Scientist: The target is the dinitrogenase iron-molybdenum cofactor biosynthesis domain-containing protein from Thermoanaerobacterium thermosaccharolyticum: MSIRVAVASSDGKFINSHFGRTKSFLIFDVENKKYKFIEKRENNPACYFGEHTYEGMEKSIELISDCNAIIASRIGIGAATLLIKNGIHPYEVVGFINDVLDQFASKIDEKAII

The starting antibody Fv, its heavy (H:) and light (L:) chains each numbered sequentially: VH: EVQLVESGGGLVQPGKSLKLSCEASGFTFSNSKMHWVRQAPGRGLESVAYIDFDGSDKKYADAVKGRFTVSRDNAKNLLFLQMNILKSEDTAMYYCARKHRGYLYWGQGTMVTVSS VL: DIQMTQSPSSLPASLGDRVTINCQASQDIRKFLNWYQQKPGKAPKLLIYYANRLGDGVPSRFSGSGSGRDSSFTISSLESEDIGSYYCQQYLESLRTFGPGTKLEIK

Predicted complex (target, then binder):
Amino acid sequence: MSIRVAVASSDGKFINSHFGRTKSFLIFDVENKKYKFIEKRENNPACYFGEHTYEGMEKSIELISDCNAIIASRIGIGAATLLIKNGIHPYEVVGFINDVLDQFASKIDEKAII
Amino acid sequence: EVQLVESGGGLVQPGKSLKLSCEASGFTFSNSKMHWVRQAPGRGLESVAYIDFDGSDKKYADAVKGRFTVSRDNAKNLLFLQMNILKSEDTAMYYCARKHRGYLYWGQGTMVTVSS
Amino acid sequence: DIQMTQSPSSLPASLGDRVTINCQASQDIRKFLNWYQQKPGKAPKLLIYYANRLGDGVPSRFSGSGSGRDSSFTISSLESEDIGSYYCQQYLESLRTFGPGTKLEIK
């Protein structure tokens, strides 16, 4: 069984993007304590010029609606609530993508996410 | 297992009203956006209505605005479609659908025939 | 509303053929596009979501591609159980809209 994970990153190397401001998500499949890059999905940020829009947030969540988890440096409480309703587990982490995903894949309890 | 069971269809005269129900099970209904989609005999699929988690946001196809109302009872796992001022062009199979991962999971449908 | 079109409307094909169905949107829908199969008397079944991702349990002979306004759906080698109607659906907006459908027939 694999788990699909979205990662909010602007440079494709480091996780330092807020969920509401990220311009892209990197999509990975996690299985057997390993991960595999699937694709990059371009995003219109929900938070632009310091403003949140419900419709913008809904579109960002829809973009990753097939994912079980989202990793970003910051996820606001409103976004986290909507993510959880959509079956997407929010994780706030700062670090290099490969390091974060190595730790995530080695420690993940698939039952707790699904 | 996820189940969506529509009911309330039947034969009705133009200008009359009908209320469709959809009973949901096998998932957290209050965490699912819901849709009504119809299909006239021999024709394609047409969205009718959308309703968000708690009913605070609803959308309707132009052909049914002002005549149809979608609603939900999250305590009872029920989705409804109130259809007023029915017209012959409303004759269709009506499907209840649950949003899942960006796409729809469909019920079996209930047939509504509007004929004088 | 985002209007969707499909071509062809009817598609006769032989077993083993490569079949392609096209879908066009009235505006940019990015990759928010699904493909459904509907067999006579049955509810629609998801085949492709997010323009090119296979649904769970869907055979690999089905594929999708496209972004923006133009998308396509392909069956690499037609099988007898693939007879039915095929619909694209945009989901950029909450009220989703479908293409008019393509009826796939064995000739």

Colleague: Every structure and binding effect here comes from prediction, not measurement.

Scientist: Would valine in place of H:Ser30, with asparagine in place of L:Tyr50, improve predicted binding?

Colleague: No, a large setback, with no reliable binding pose. In the parent, H:Ser30 only grazes the target's Lys85, while L:Tyr50 in CDR-L2 rests against the target's Arg41 and Leu63. Small, polar asparagine may cover that patch poorly, though either swap could be responsible.

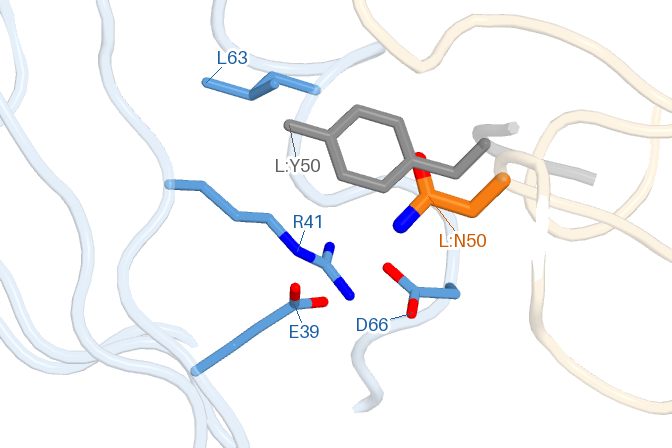
Asparagine in place of L:Tyr50 near target Glu39, Arg41, Leu63 and Asp66, with old side chains gray, new ones orange and target residues blue. In every panel, a dashed line is a polar contact in that particular model; the text goes by what most predictions agree on, which may be fewer bonds.

Scientist: What affinity change is expected from glutamine in place of H:Phe53 and lysine in place of L:Arg53?

Colleague: A large decrease, and the complex can't be placed with confidence. H:Phe53 in CDR-H2 lies against the target's helical Lys85, and glutamine gives up that aromatic surface. L:Arg53 forms a salt bridge with target Glu39, which lysine could in principle keep.

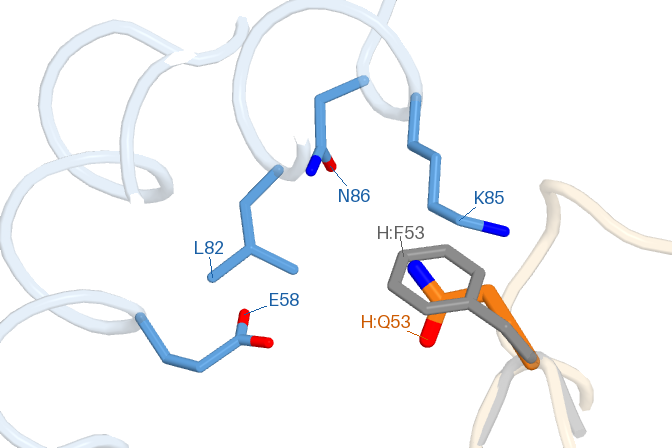
Glutamine in place of H:Phe53, laid onto the parent's pose, near target Glu58, Leu82, Lys85 and Asn86.

Scientist: What does arginine in place of H:Lys33 do to modelled binding?

Colleague: Essentially nothing, so the parent stays. Either side chain at this CDR-H1 position makes a salt bridge with target Glu58, suggesting that the charge matters more than its shape. L:Arg53 settles against target Glu39 and the L:Leu92 backbone gains a hydrogen bond to target Lys59, without net benefit.

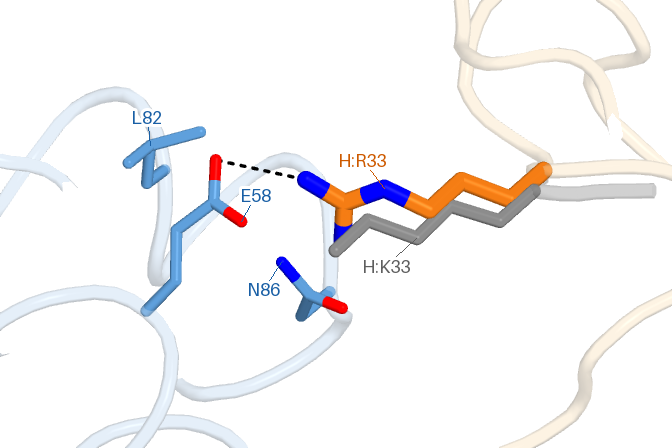
Arginine in place of H:Lys33 near target Glu58, Leu82 and Asn86.

Scientist: Could you tell me whether asparagine in place of H:Asp52, with tryptophan in place of L:Arg53, improves predicted affinity?

Colleague: No, it drops sharply, leaving no trustworthy pose. H:Asp52 only brushes the target's Tyr54. L:Arg53 sits uncomfortably near the target's positive Arg4 and Arg41, but tryptophan removes that repulsion at the price of the Glu39 salt bridge, and adds bulk.

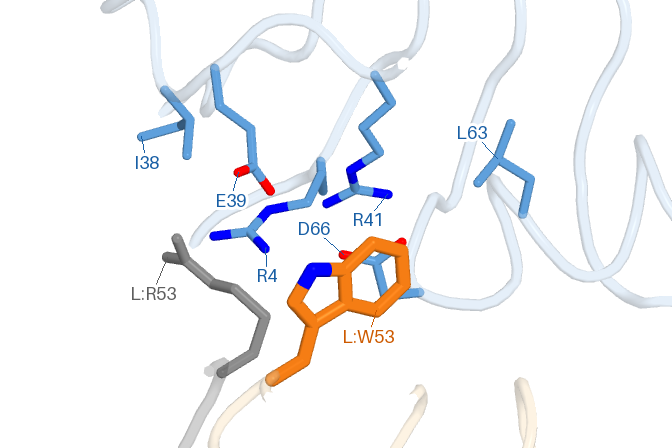
Tryptophan in place of L:Arg53 near target Arg4, Ile38, Glu39, Arg41, Leu63 and Asp66.

Scientist: Would serine in place of L:Tyr50 and leucine in place of L:Arg53 be a predicted gain or loss?

Colleague: A large loss, with the binding arrangement uncertain. Serine is probably too small to cover target Arg41 and Leu63, and leucine cannot pair with Glu39. CDR-L2 gives up two contacts at once, so their costs can't be separated.

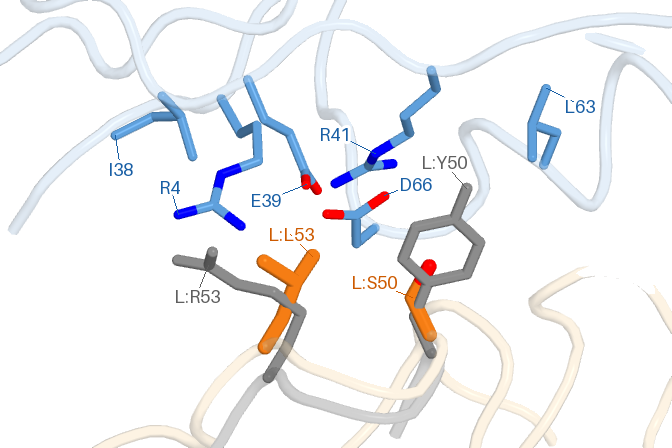
Leucine in place of L:Arg53 and serine in place of L:Tyr50 near target Arg4, Ile38, Glu39, Arg41, Leu63 and Asp66.

Scientist: Would a candidate with glutamine in place of both H:Phe53 and H:Lys99 be expected to beat the parent?

Colleague: No, it falls far behind and has no dependable pose. Besides losing the ring against target Lys85, it neutralizes H:Lys99 in CDR-H3, the salt-bridge partner of target Glu62. Both candidates with H:Gln53 fare badly, but each carries a second swap.

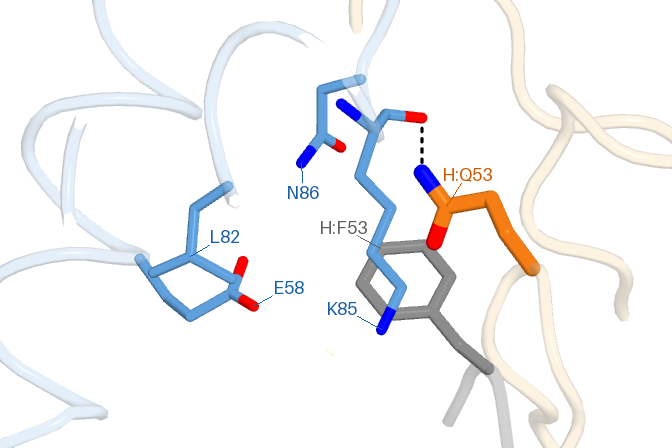
Glutamine in place of H:Phe53 near target Glu58, Leu82, Lys85 and Asn86.

Scientist: What is the expected affinity change with glutamate in place of L:Arg53 and lysine in place of L:Tyr91?

Colleague: A steep decrease, and no convincing complex emerges. Glutamate might suit the target's nearby arginines, but it would face Glu39 with like charge. L:Tyr91 in CDR-L3 leans on target Glu62, and lysine's complementary charge may be no substitute for a ring there.

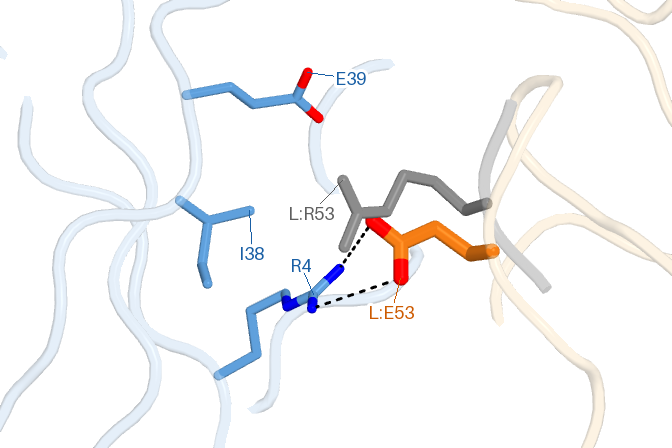
Glutamate in place of L:Arg53 near target Arg4, Ile38 and Glu39.

Scientist: What follows for predicted binding from isoleucine in place of L:Phe32 and histidine in place of L:Arg53?

Colleague: It becomes weaker. L:Phe32 in CDR-L1 covers target Glu62 and Leu63, whereas isoleucine reaches only Leu63. Histidine trades the salt bridge for hydrogen bonds to target Arg4 and Glu39, and L:Tyr50 gains contact with Glu39. These apparently don't repay what is lost.

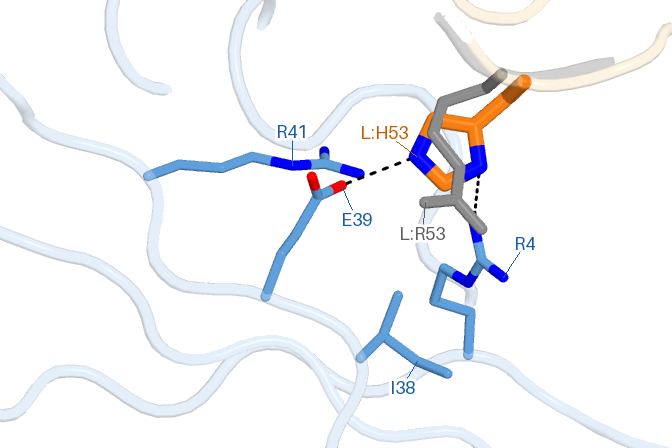
Histidine in place of L:Arg53 near target Arg4, Ile38, Glu39 and Arg41.

Scientist: Does computed affinity improve with histidine in place of H:Gly102 and glutamate in place of L:Arg53?

Colleague: No, it drops a long way, and the pose is unresolved. H:Gly102 in CDR-H3 hydrogen-bonds through its backbone to target Ser65, which histidine could in principle also do. Glutamate again confronts target Glu39, a plausible culprit, though it never appears alone.

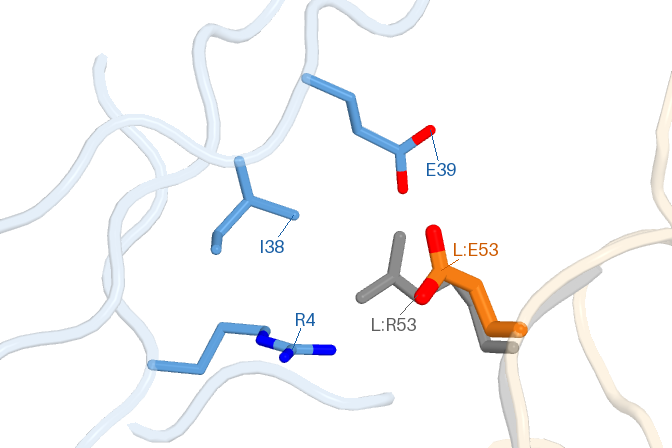
Glutamate in place of L:Arg53, laid onto the parent's pose, near target Arg4, Ile38 and Glu39.

Scientist: Is arginine in place of L:Phe32, with threonine in place of L:Leu92, a gain or a loss in the predictions?

Colleague: A heavy loss, without a credible pose. L:Phe32 lies on target Glu62 and Leu63, and L:Leu92 on Lys59 of the same helix. Both swaps reduce nonpolar surface, and arginine may also bring unwelcome charge near that lysine.

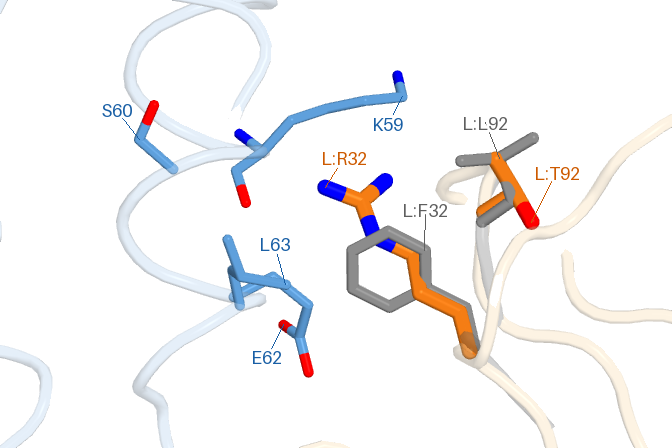
Arginine in place of L:Phe32 and threonine in place of L:Leu92, laid onto the parent's pose, near target Lys59, Ser60, Glu62 and Leu63.

Scientist: Would lysine in place of H:Arg101 and leucine in place of L:Tyr91 improve on the parent's predicted binding?

Colleague: No, a major setback, with no well-defined complex. H:Arg101 in CDR-H3 rests on the target's loop residue Asp66 and hydrogen-bonds to its backbone. Lysine keeps the charge and much of the reach, while leucine removes the ring beside target Glu62, the more drastic change chemically.

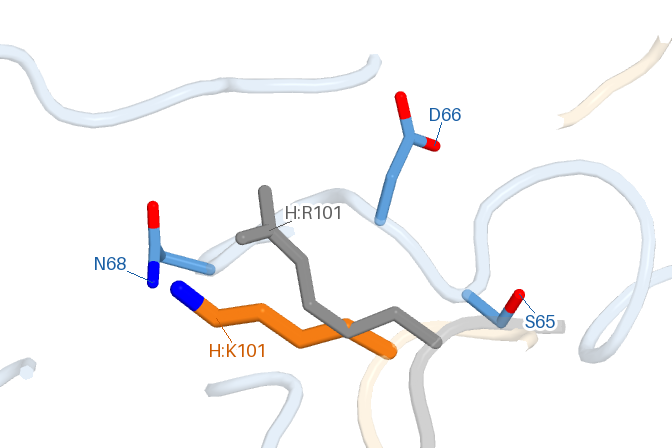
Lysine in place of H:Arg101 near target Ser65, Asp66 and Asn68.

Scientist: What affinity change is expected for serine in place of H:Arg101 and lysine in place of L:Tyr91?

Colleague: A large decrease, and the docking is again in doubt. Serine lacks arginine's reach and charge beside target Asp66. Every candidate that replaces L:Tyr91 does badly, which hints that its ring on Glu62 matters.

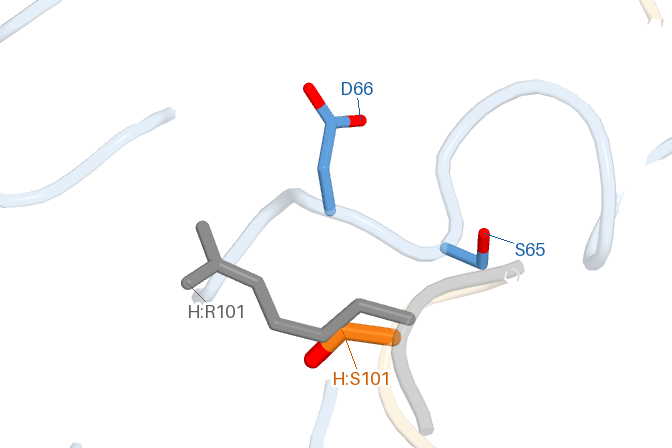
Serine in place of H:Arg101, laid onto the parent's pose, near target Ser65 and Asp66.

Scientist: What consequence do lysine in place of H:Arg101 and leucine in place of L:Tyr50 have for modelled binding?

Colleague: It becomes stronger, and this candidate is the new parent. H:Lys101 lies along target Ser65 and Asp66, exchanging the hydrogen bond to Asp66 for one from its own backbone to Ser65. L:Leu50 keeps the contact with target Arg41 but loses Leu63. Neither swap can claim the credit alone. Still, H:Lys101 is evidently tolerated, which points to L:Leu91 as the earlier trouble.

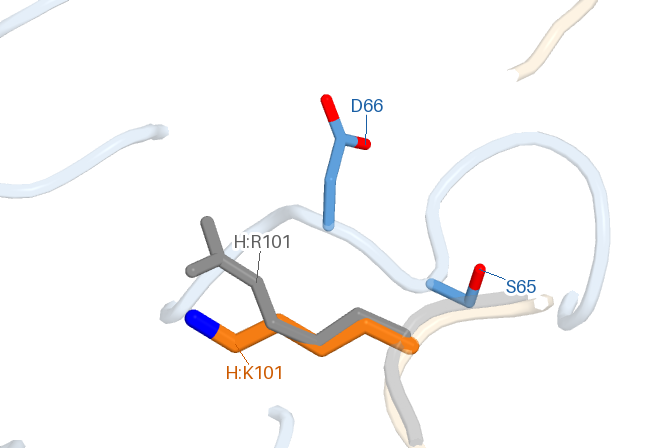
Lysine in place of H:Arg101 near target Ser65 and Asp66.

Scientist: Can you tell me whether isoleucine in place of L:Leu50 improves predicted affinity?

Colleague: No, it drops. Isoleucine touches target Asp66 instead of Arg41, and L:Arg53 now meets target Arg4 and Asp66. Meanwhile H:Lys101 loses its contact with Asp66, and the hydrogen bonds from H:Gly102 to Ser65 and H:Asn31 to Lys85 disappear. Branching closer to the backbone seems to shift the whole fit, so leucine stays.

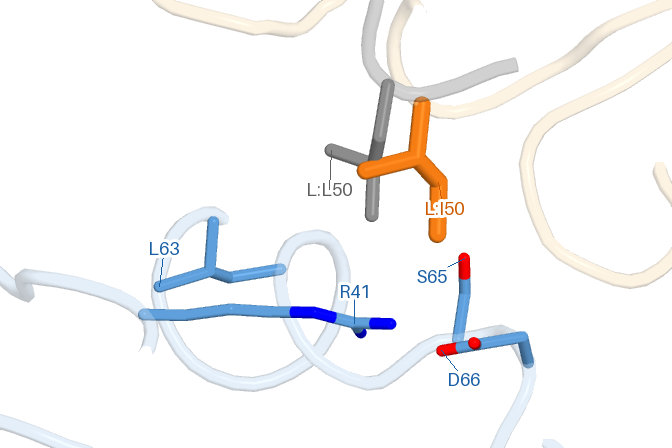
Isoleucine in place of L:Leu50 near target Arg41, Leu63, Ser65 and Asp66.

Scientist: Would lysine in place of H:Gly102 be a computed gain or loss?

Colleague: A gain, and it carries forward. H:Lys102 hydrogen-bonds backbone to backbone with target Ser65 and lies against Asp66, where positive charge should be welcome. H:Lys101 leaves those two residues and hydrogen-bonds to the target's Cys67 backbone and Asn86, while H:His100 also reaches Asn86. That broader CDR-H3 grip seems to outweigh losing the hydrogen bond from H:Asn31 to target Lys85.

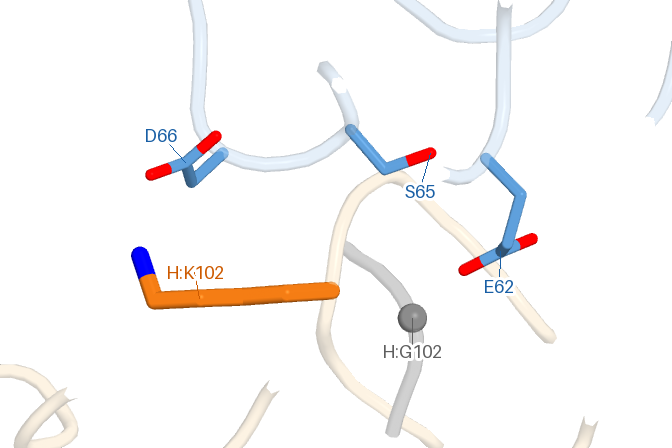
Lysine in place of H:Gly102 near target Glu62, Ser65 and Asp66.

Scientist: Would aspartate in place of L:Arg30 and lysine in place of L:Arg53 be predicted to improve on this parent?

Colleague: Yes, an improvement, and both are kept. L:Arg30 in CDR-L1 only skims target Glu42, Asn44 and Lys59. Aspartate rests on target Tyr48, which L:Asp28 now touches and hydrogen-bonds to, and L:Lys31 bonds to the Glu42 backbone. L:Lys53 keeps the Glu39 salt bridge and lies against Arg41, despite their like charges. In exchange, L:Tyr49 loses its hydrogen bond to target Arg4, L:Leu50 leaves Arg41 and L:Leu92 stops resting on Lys59. The new hold on Tyr48 may explain the gain, but the swaps aren't separable.

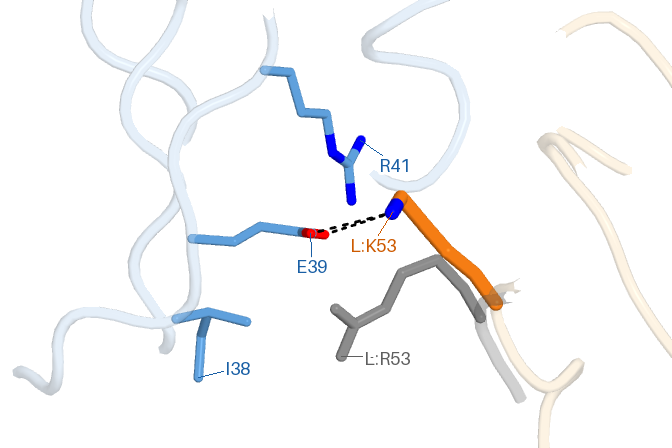
Lysine in place of L:Arg53 near target Ile38, Glu39 and Arg41.

Scientist: Which design comes out best overall?

Colleague: That last candidate, with H:Lys101, H:Lys102, L:Asp30, L:Leu50 and L:Lys53. Its interface is confidently modelled, and it is predicted to bind far better than the start: VH: EVQLVESGGGLVQPGKSLKLSCEASGFTFSNSKMHWVRQAPGRGLESVAYIDFDGSDKKYADAVKGRFTVSRDNAKNLLFLQMNILKSEDTAMYYCARKHKKYLYWGQGTMVTVSS VL: DIQMTQSPSSLPASLGDRVTINCQASQDIDKFLNWYQQKPGKAPKLLIYLANKLGDGVPSRFSGSGSGRDSSFTISSLESEDIGSYYCQQYLESLRTFGPGTKLEIK

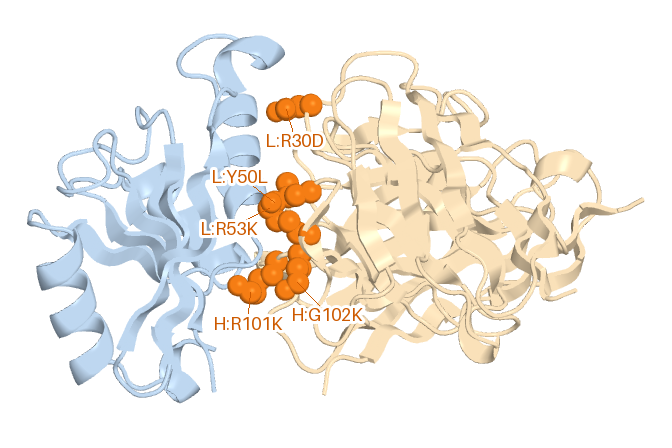
The whole final complex, with the target pale blue, the binder pale orange and side chains that differ from the start as orange spheres.

Scientist: So what does this target want from a binder?

Colleague: The predictions favor positive side chains facing its acidic residues: lysine or arginine at H:33 for Glu58, lysine at H:99 for Glu62, and lysine or arginine at L:53 for Glu39. Lysines at H:101 and H:102 suit the target's loop from Ser65 to Cys67, with backbone hydrogen bonds doing much of the holding and L:Tyr49 also engaging Asp66.

They favor keeping rings against the target's helices: H:Phe53 on Leu82 and Lys85, L:Phe32 on Lys59 and Glu62, and L:Tyr91 on Glu62. Leucine suits L:50, ending up on target Leu63, while L:Asp28, L:Asp30 and L:Leu92 gather around target Tyr48.

They disfavor isoleucine or small polar residues at L:50, removing the positive charge at L:53 or H:99, and giving up those rings. Of these warnings, only the isoleucine rests on a single swap; the rest are inferred from pairs.